The target is a phosphoribosylpyrophosphate synthetase from Hymenobacteraceae, possibly a single domain of it. The site is its acidic N-terminal stretch of loops and helices, plus an arginine from a later loop.

Target sequence: MELEEFNDLEEALAFLQSQGYTHTFHCDQNGWKCKETGQVYAPDQVALERCHRFQRWRRAHKVAVLYQVSVQDGTKGVIIDCCSTYGNALAGEYLLQMKLRQIKSEASGPLRP

Starting antibody Fv: VH: QVQLQESGPGLVKPSETLSLTCTVSGFSVTDYALHWVRQAPGKGLEWLGVIYGPTVTRYNTPFTSRLTISVDTSKNQFSLKLSSVTAADTAVYYCARSEKQALVHWGQGTLVTVSS VL: EIVLTQSPDFQSVTPKEKVTITCRASQSVGSNLHWYQQKPDQSPKLLIKHASTLQSGIPSRFSGSGSGTDFTLTINSLEAEDAATYYCQQYDEKPLTFGQGTKLEIK

Co-folded model of the target and the binder:
């Protein structure tokens, strides 16, 4: 199911929760903190599966990026970047590195030369 | 290839529950957004609702109290139940699969008549 | 809920002429609008996605344009097989809604 099938972030979150993505990760000084368990994961322990940008066109435009993520211990969840005016530089760096790790992982699988 | 087929009774009595099944092939019912749309005779199209995977649903406002859309993963089917029907619920009922919210694949439709 | 109003409701047209059908939304939907064709006793068929993208297998005489509240479906050189009812559908928000339809008949 493609994430663009959903009109808004709330529909996508409900769907991902139904697929076992039940945890939420927030930026922490030492990586990603799971809201539900309190556990902190190093930035390279949280793997990006996919992401999608939601944009509202109605009277109030709010942009948020949903990151579907997993950890090797079997924990699955989401990161929500609300793209606020006072952006979190550390979160931005963690998210950038997470995207770069995903790109490297996909490129090394089928490519040999 | 991708196919959808509606089935169910063509006649339902007033106040009873209208129940339809869409059997799909070429894809899994949990992998796509699946919709019900109806069309009263000589009238336009009316979106009833959507199901995403086995449990996430959205219904059109007038149907929120009467409509249930559900999935049977083992049979690769999804279903519509509309309770407390009246003559106003007489329509051709379509099941459809969307791609980026465009209804690309449609069943042939089945006429359901609500009459005593 | 977003109301879509199509114009005209009905049009009798001559083959090979240009036909224009409009769809107006009660609020901006951006480009989140599709067009469908429905022939008598058939299921609807997707023609145009996202205001202007032609669906695979649809003849190039069909085109779509517009954004915001005003949208247009154009048939540049009408053929007899184009006699049908045409619907716009918005997907900017739920519930998904359709226009009331525009019926084209051949003179």
């Amino acid at each position: 199911m493609e994430l663009e099938e959903f009109n808004d972030l709330e529909e996508a979150l409900a769907f991902l929760q139904s697929q076992g993505y039940t945890h939420t990760f927030h930026c922490d000084q030492n990586g990603w903190k799971c809201k539900e368990t309190g556990q902190v994961y190093a930035p390279d322990q949280v793997a990006l599966e996919r992401c999608h940008r939601f944009q509202r066109w109605r009277r109030a435009h709010k942009v948020a990026v949903l990151y579907q993520v997993s950890v090797q211990d079997g924990t699955k969840g989401v990161i929500i970047d609300c793209c606020s005016t006072y952006g979190n530089a550390l979160a931005g760096e963690y998210l950038l590195q997470m995207k770069l790790r995903q790109i490297k992982s996909e490129a090394s699988g089928p490519l040999r030369p | 290839q991708v196919q959808l087929q509606e089935s169910g009774p063509g006649l339902v009595k007033p106040s009873e529950t209208l129940s339809l099944t869409c059997t799909v092939s070429g894809f899994s019912v949990t992998d796509y957004a699946l919709h019900w749309v109806r069309q009263a005779p000589g009238k336009g199209l009316e979106w009833l609702g959507v199901i995403y995977g086995p449990t996430v649903t959205r219904y059109n406002t007038p149907f929120t109290s009467r409509l249930t859309i559900s999935v049977d993963t083992s049979k690769n089917q999804f279903s519509l139940k509309l309770s407390s029907v009246t003559a106003a619920d007489t329509a051709v009922y379509y099941c459809a699969r969307s791609e980026k919210q465009a209804l690309v694949h449609w069943g042939q439709g089945t006429l359901v008549t609500v009459s005593s | 809920e977003i109301v879509l109003t199509q114009s005209p409701d009905f049009q009798s047209v001559t083959p090979k002429e240009k036909v224009t059908i409009t769809c107006r939304a009660s609020q901006s939907v951006g480009s989140n609008l599709h067009w469908y064709q429905q022939k008598p006793d058939q299921s609807p068929k997707l023609l145009i996605k996202h205001a202007s993208t032609l669906q695979s297998g649809i003849p190039s005489r069909f085109s779509g344009s517009g954004s915001g509240t005003d949208f247009t479906l154009t048939i540049n050189s009408l053929e007899a097989e184009d006699a049908a009812t045409y619907y716009c559908q918005q997907y900017d928000e739920k519930p998904l809604t359709f226009g009331q339809g525009t019926k084209l008949e051949i003179k």

Numbering is sequential along each chain. H: and L: mark the antibody's heavy and light chains, and unprefixed residues are the target's. All structures and outcomes here are computed, not measured.

At the start, H:Y52 rests against M1, E5 and F6, and H:V56 against A14. CDR-H3 hydrogen-bonds to E5 and CDR-L3 to N7, while H:R58 and L:K94 form salt bridges with E11. Each variant is built on and compared with the template, the best design so far.

## H:Q101→T and L:E93→R

What happens when H:Q101→T is paired with L:E93→R? The pair is computed to be favorable and becomes the template. In CDR-H3, threonine keeps the backbone hydrogen bond to E5 but gives up glutamine's packing there and its bond to N7. In CDR-L3, the arginine sits near the like-charged R56. The benefit may be indirect, since H:K100 now meets E2 and L:Y91 gains contacts with E5 and N7.

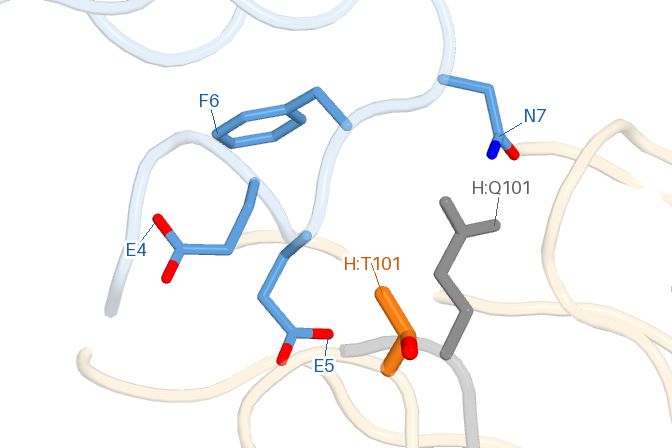
H:Q101→T beside E5 and N7, with the old side chain gray, the new one orange and target residues blue. These views use one predicted model apiece and draw its polar contacts as dashes; the discussion ignores those that don't recur across predictions.

## H:Y32→A and L:K94→E

How does H:Y32→A fare with L:K94→E? This variant is computed to be strongly unfavorable, with no reliable binding pose. H:Y32 only grazes M1, whereas L:K94 bonds to N7 and pairs with E11. Repulsion between glutamates is a plausible cause, though the mutations are not separated.

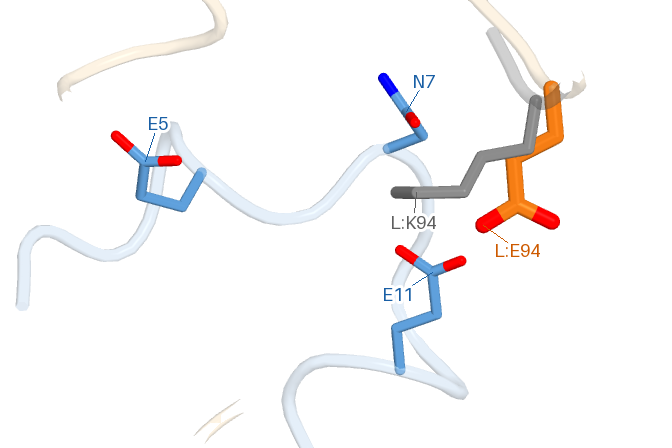
L:K94→E near N7 and E11, laid onto the template's pose.

## H:R58→E

What does the charge reversal H:R58→E do in CDR-H2? It is computed to be strongly unfavorable. Arginine lies against E11 and forms a salt bridge with it. Glutamate presumably repels that partner, and the antibody can no longer be placed with confidence.

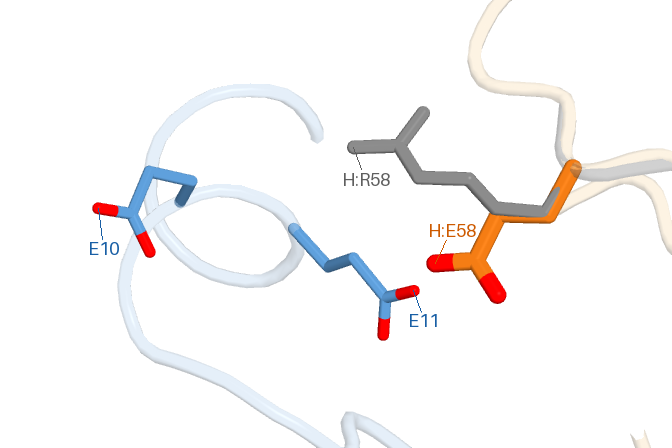
H:R58→E near E10 and E11, laid onto the template's pose.

## H:V56→I

Does the extra carbon of H:V56→I matter? Yes, it is computed to be strongly unfavorable. Valine in CDR-H2 fits against the helical A14 and F15, while isoleucine yields no dependable pose, suggesting little spare room.

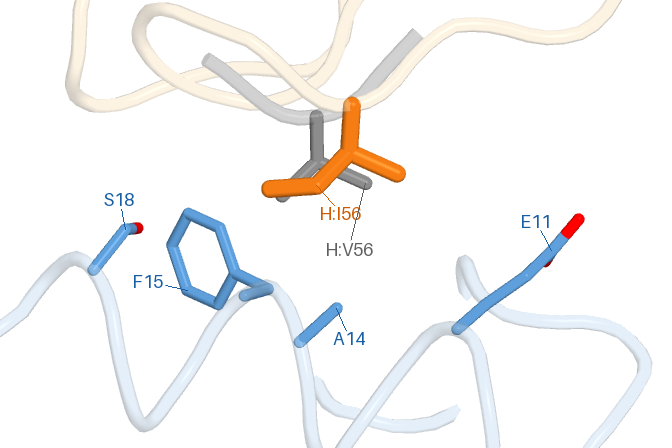
H:V56→I beside A14 and F15.

## L:Y91→N

What about L:Y91→N in CDR-L3? This mutation is computed to be favorable and joins the template. The backbone bond to N7 stays, while tyrosine's packing on N7 and bond to E5 give way to another hydrogen bond with N7. Amides both donate and accept hydrogen bonds, which may make the two asparagines good partners. H:Y52 also gains contact with F15.

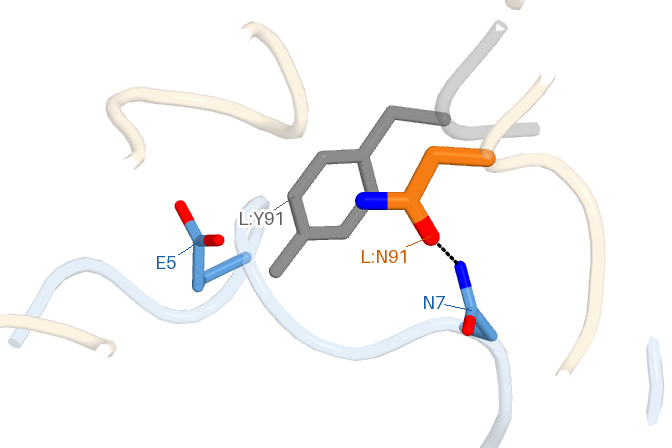
L:Y91→N beside E5 and N7.

## H:G53→F and H:T101→A

What follows from H:G53→F with H:T101→A? The combination is computed to be strongly unfavorable. Like glycine, phenylalanine only skims the target. Alanine keeps the backbone bond to E5 but loses threonine's packing. H:Y52 and H:P54 actually gain contacts, so the interface offers no clear explanation; CDR-H2 may need glycine's flexibility.

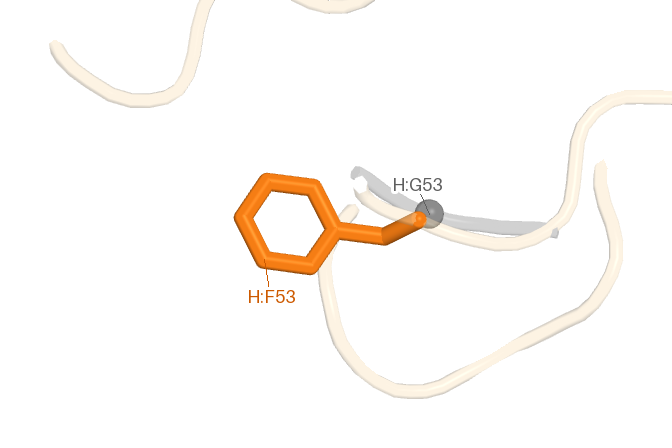
H:G53→F, with no target residue close enough to draw.

## L:R93→E

What does reverting L:R93→E do? The reversion is computed to be strongly unfavorable. Locally it looks attractive, turning a like-charge pairing with R56 into a salt bridge. But L:N91 loses a hydrogen bond to N7 and L:K94 loses its salt bridge to E11, contacts that apparently matter more.

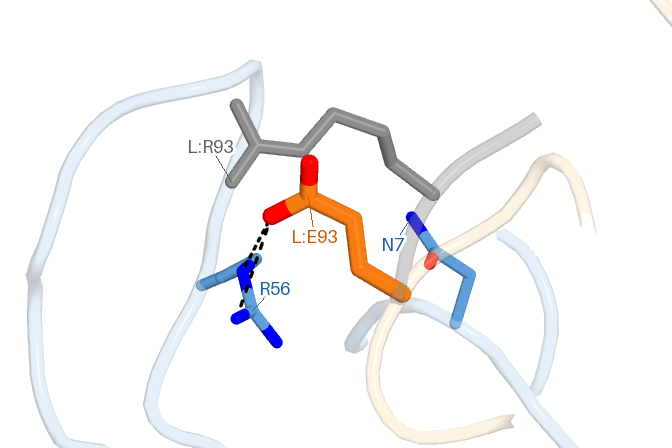
L:R93→E beside N7 and R56.

## H:T101→K and L:R93→S

How about H:T101→K with L:R93→S? Together they are computed to be neutral, so the template stays. Lysine preserves threonine's contacts with E5, serine removes the positive charge near R56, and H:K100 loses its packing against E2. Arginine therefore seems replaceable, at least in this pairing.

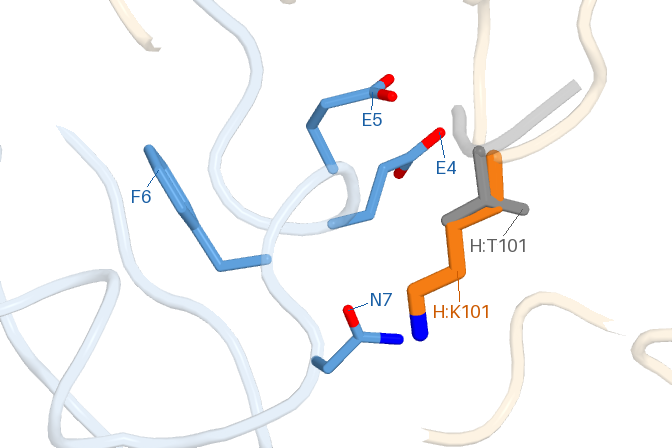
H:T101→K beside E4, E5 and N7.

## H:Y32→F and H:L103→F

What comes of H:Y32→F and H:L103→F? The variant is computed to be favorable, and both mutations carry forward. Either ring at H:32 in CDR-H1 only brushes M1, and neither residue at H:103 in CDR-H3 holds a steady target contact. H:Y52 gains a hydrogen bond to E11, perhaps because the loops settle differently.

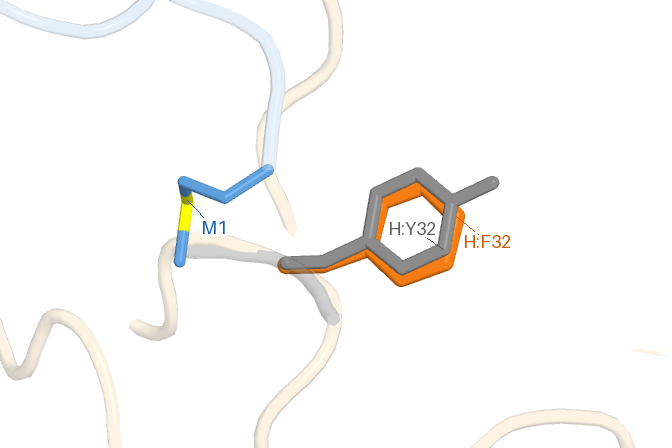
H:Y32→F near M1.

## H:Y52→S and H:E99→T

What is the effect of H:Y52→S with H:E99→T? It is computed to be strongly unfavorable, and no convincing complex emerges. H:Y52 lies against M1, E5, F6 and F15 and hydrogen-bonds to E11 and the E5 backbone. Serine is too small to span that surface, making it the likelier cause, since H:E99 hardly reaches E5.

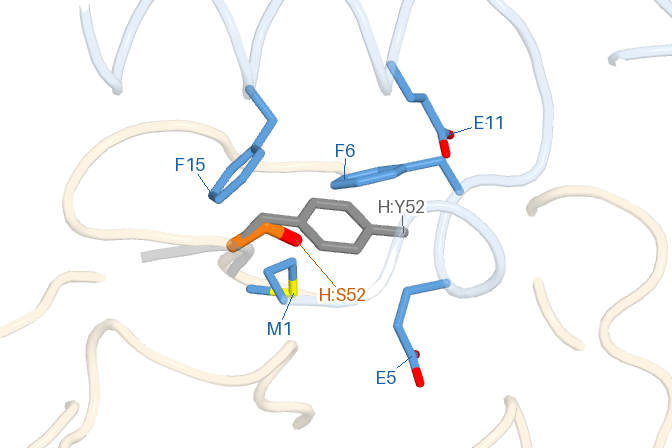
H:Y52→S among M1, E5, F6, E11 and F15, laid onto the template's pose.

## H:G53→N and H:T101→Q

Where do H:G53→N and H:T101→Q lead? They are computed to be unfavorable together. Asparagine adds packing on F15 and a bond to S18, both absent with glycine. Glutamine bonds to the E4 backbone, but threonine's backbone bond to E5 disappears, as does H:A33's contact with E5. The looser hold on E5 may outweigh the gains.

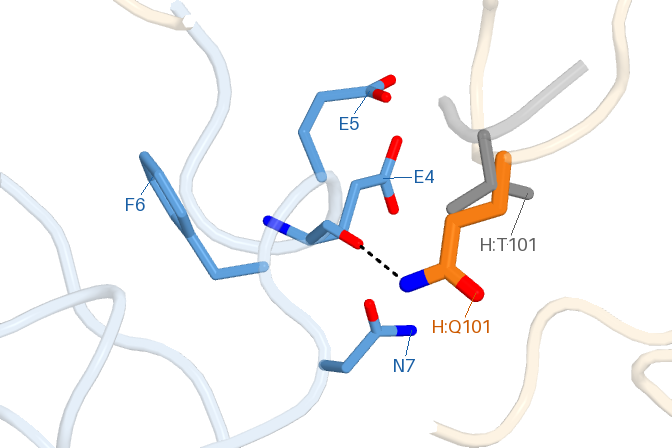
H:T101→Q beside E4 and E5.

## H:F32→Y and L:R93→E

What if H:F32→Y accompanies L:R93→E? This double reversion is computed to be unfavorable. H:32 still only grazes M1, and glutamate again bridges to R56, while H:Y52 loses its packing against E5. Once more, that salt bridge coincides with a loss elsewhere.

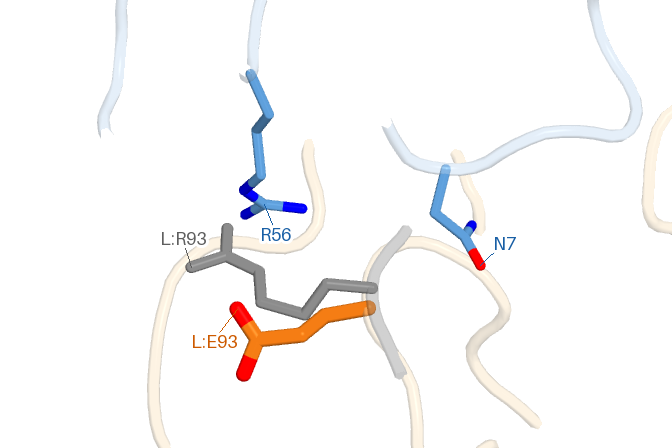
L:R93→E near N7 and R56.

## H:K100→S

Does H:K100→S in CDR-H3 make a difference? It is computed to be about neutral and is not kept. Lysine's packing and salt bridge with E2 vanish, but the backbone bond to E5 survives, suggesting that E2 contributes little.

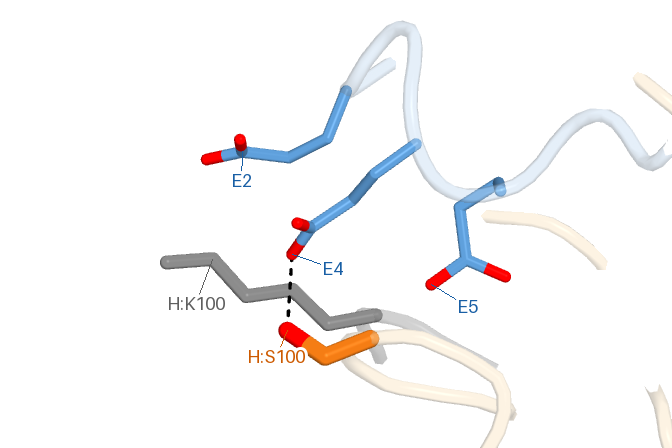
H:K100→S beside E2, E4 and E5.

## H:D31→S and L:R93→V

How does the template respond to H:D31→S with L:R93→V? The change is computed to be strongly unfavorable. Serine in CDR-H1 loses the backbone bond to M1. Valine still touches R56, without arginine's charge, but L:N91 and L:D92 lose their hydrogen bonds to N7. Either loss could be responsible, and new contacts with E4, D8 and E11 do not appear to compensate.

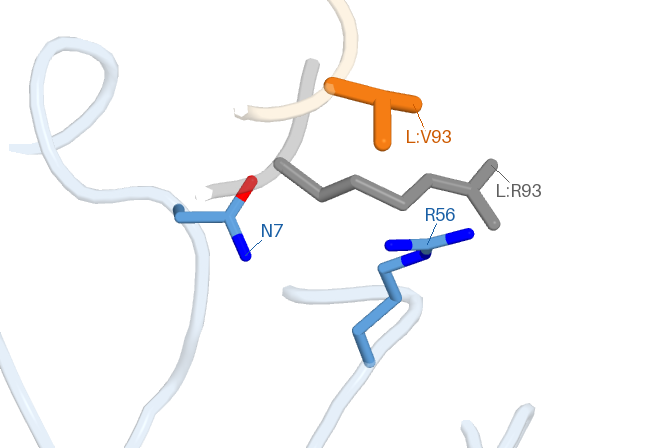
L:R93→V beside N7 and R56.

## H:V56→K

What happens with H:V56→K? Lysine is computed to be strongly unfavorable. Valine's contact with A14 gives way to an uncertain pose. Although the site is acidic overall, this patch seems to suit a compact, nonpolar side chain.

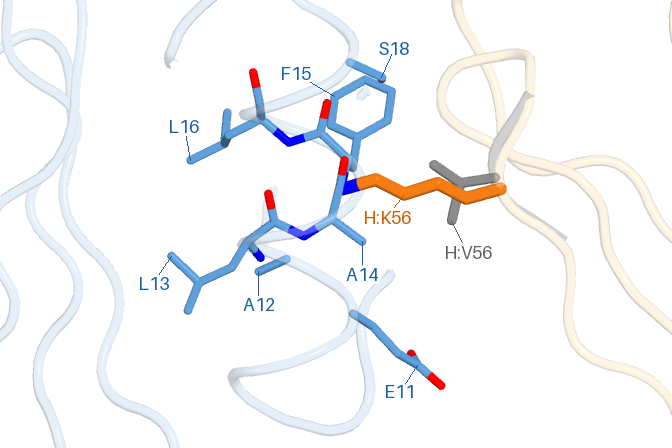
H:V56→K near E11, A14 and F15, laid onto the template's pose.

## H:F32→Y

What does H:F32→Y do alone? It is computed to be neutral, and the template keeps phenylalanine. Both rings make only glancing contact with M1. This hints that H:L103→F supplies the earlier gain, though that mutation is not tested alone.

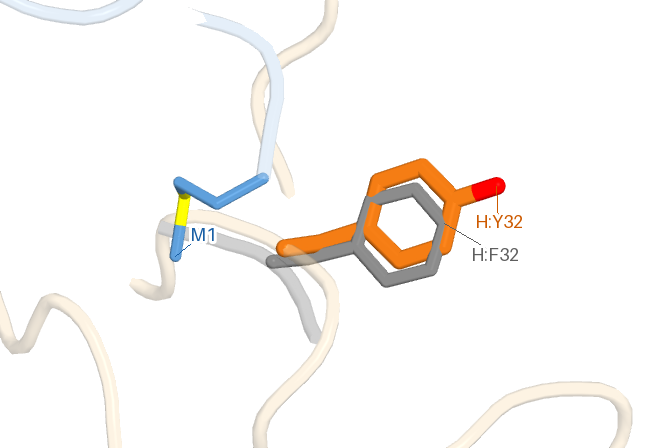
H:F32→Y near M1.

## H:Y52→E and L:K94→T

How do H:Y52→E and L:K94→T work out? The pair is computed to be strongly unfavorable, leaving no trustworthy pose. It removes both the ring that covers M1, E5, F6 and F15 and the lysine that links N7 and E11. Either could matter, as could adding negative charge to an acidic site.

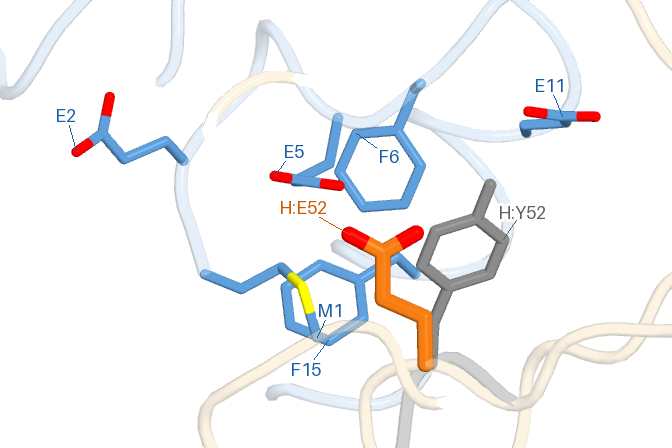
H:Y52→E among M1, E5, F6, E11 and F15, laid onto the template's pose.

## H:K100→S and L:D92→L

What if H:K100→S comes with L:D92→L? This variant is computed to be unfavorable. Their backbone bonds to E5 and N7 persist, but their salt bridges to E2 and R56 go, as does H:A33's contact with E5. Since H:K100→S alone is neutral, losing the CDR-L3 aspartate is the likely cost.

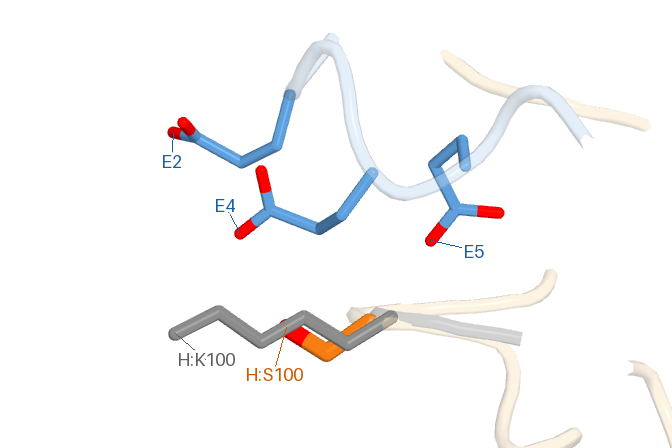
H:K100→S near E2, E4 and E5.

## What the target wants

The best design carries H:Y32→F, H:Q101→T, H:L103→F, L:Y91→N and L:E93→R. It is computed to be far more favorable than the start, with moderate confidence in its predicted interface.

Its sequence: VH: QVQLQESGPGLVKPSETLSLTCTVSGFSVTDFALHWVRQAPGKGLEWLGVIYGPTVTRYNTPFTSRLTISVDTSKNQFSLKLSSVTAADTAVYYCARSEKTAFVHWGQGTLVTVSS VL: EIVLTQSPDFQSVTPKEKVTITCRASQSVGSNLHWYQQKPDQSPKLLIKHASTLQSGIPSRFSGSGSGTDFTLTINSLEAEDAATYYCQQNDRKPLTFGQGTKLEIK

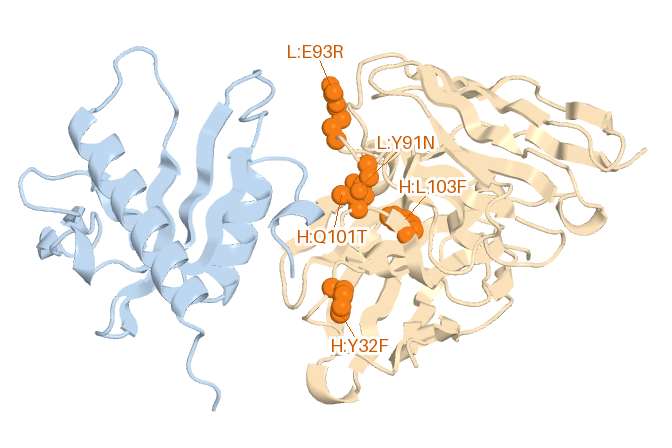
The final complex, with the target pale blue, the antibody pale orange and side chains that differ from the start as orange spheres.

The predictions favor a binder centered on E5, N7 and E11. That means tyrosine at H:52 against M1, E5, F6 and F15, compact valine at H:56 against A14, and positive side chains at H:58 and L:94 facing E11. They also favor asparagine at L:91 for N7, probably aspartate at L:92 for R56, and intact backbone bonds from CDR-H3 to E5 and CDR-L3 to N7. There is more latitude at H:100, and H:32 accepts tyrosine or phenylalanine.

They disfavor acidic residues facing E11, larger side chains at H:56, glutamate at L:93 and, on the evidence of paired mutations only, replacing H:G53. New contacts with S18 or R56 are not expected to make up for a weaker hold on E5, N7 or E11.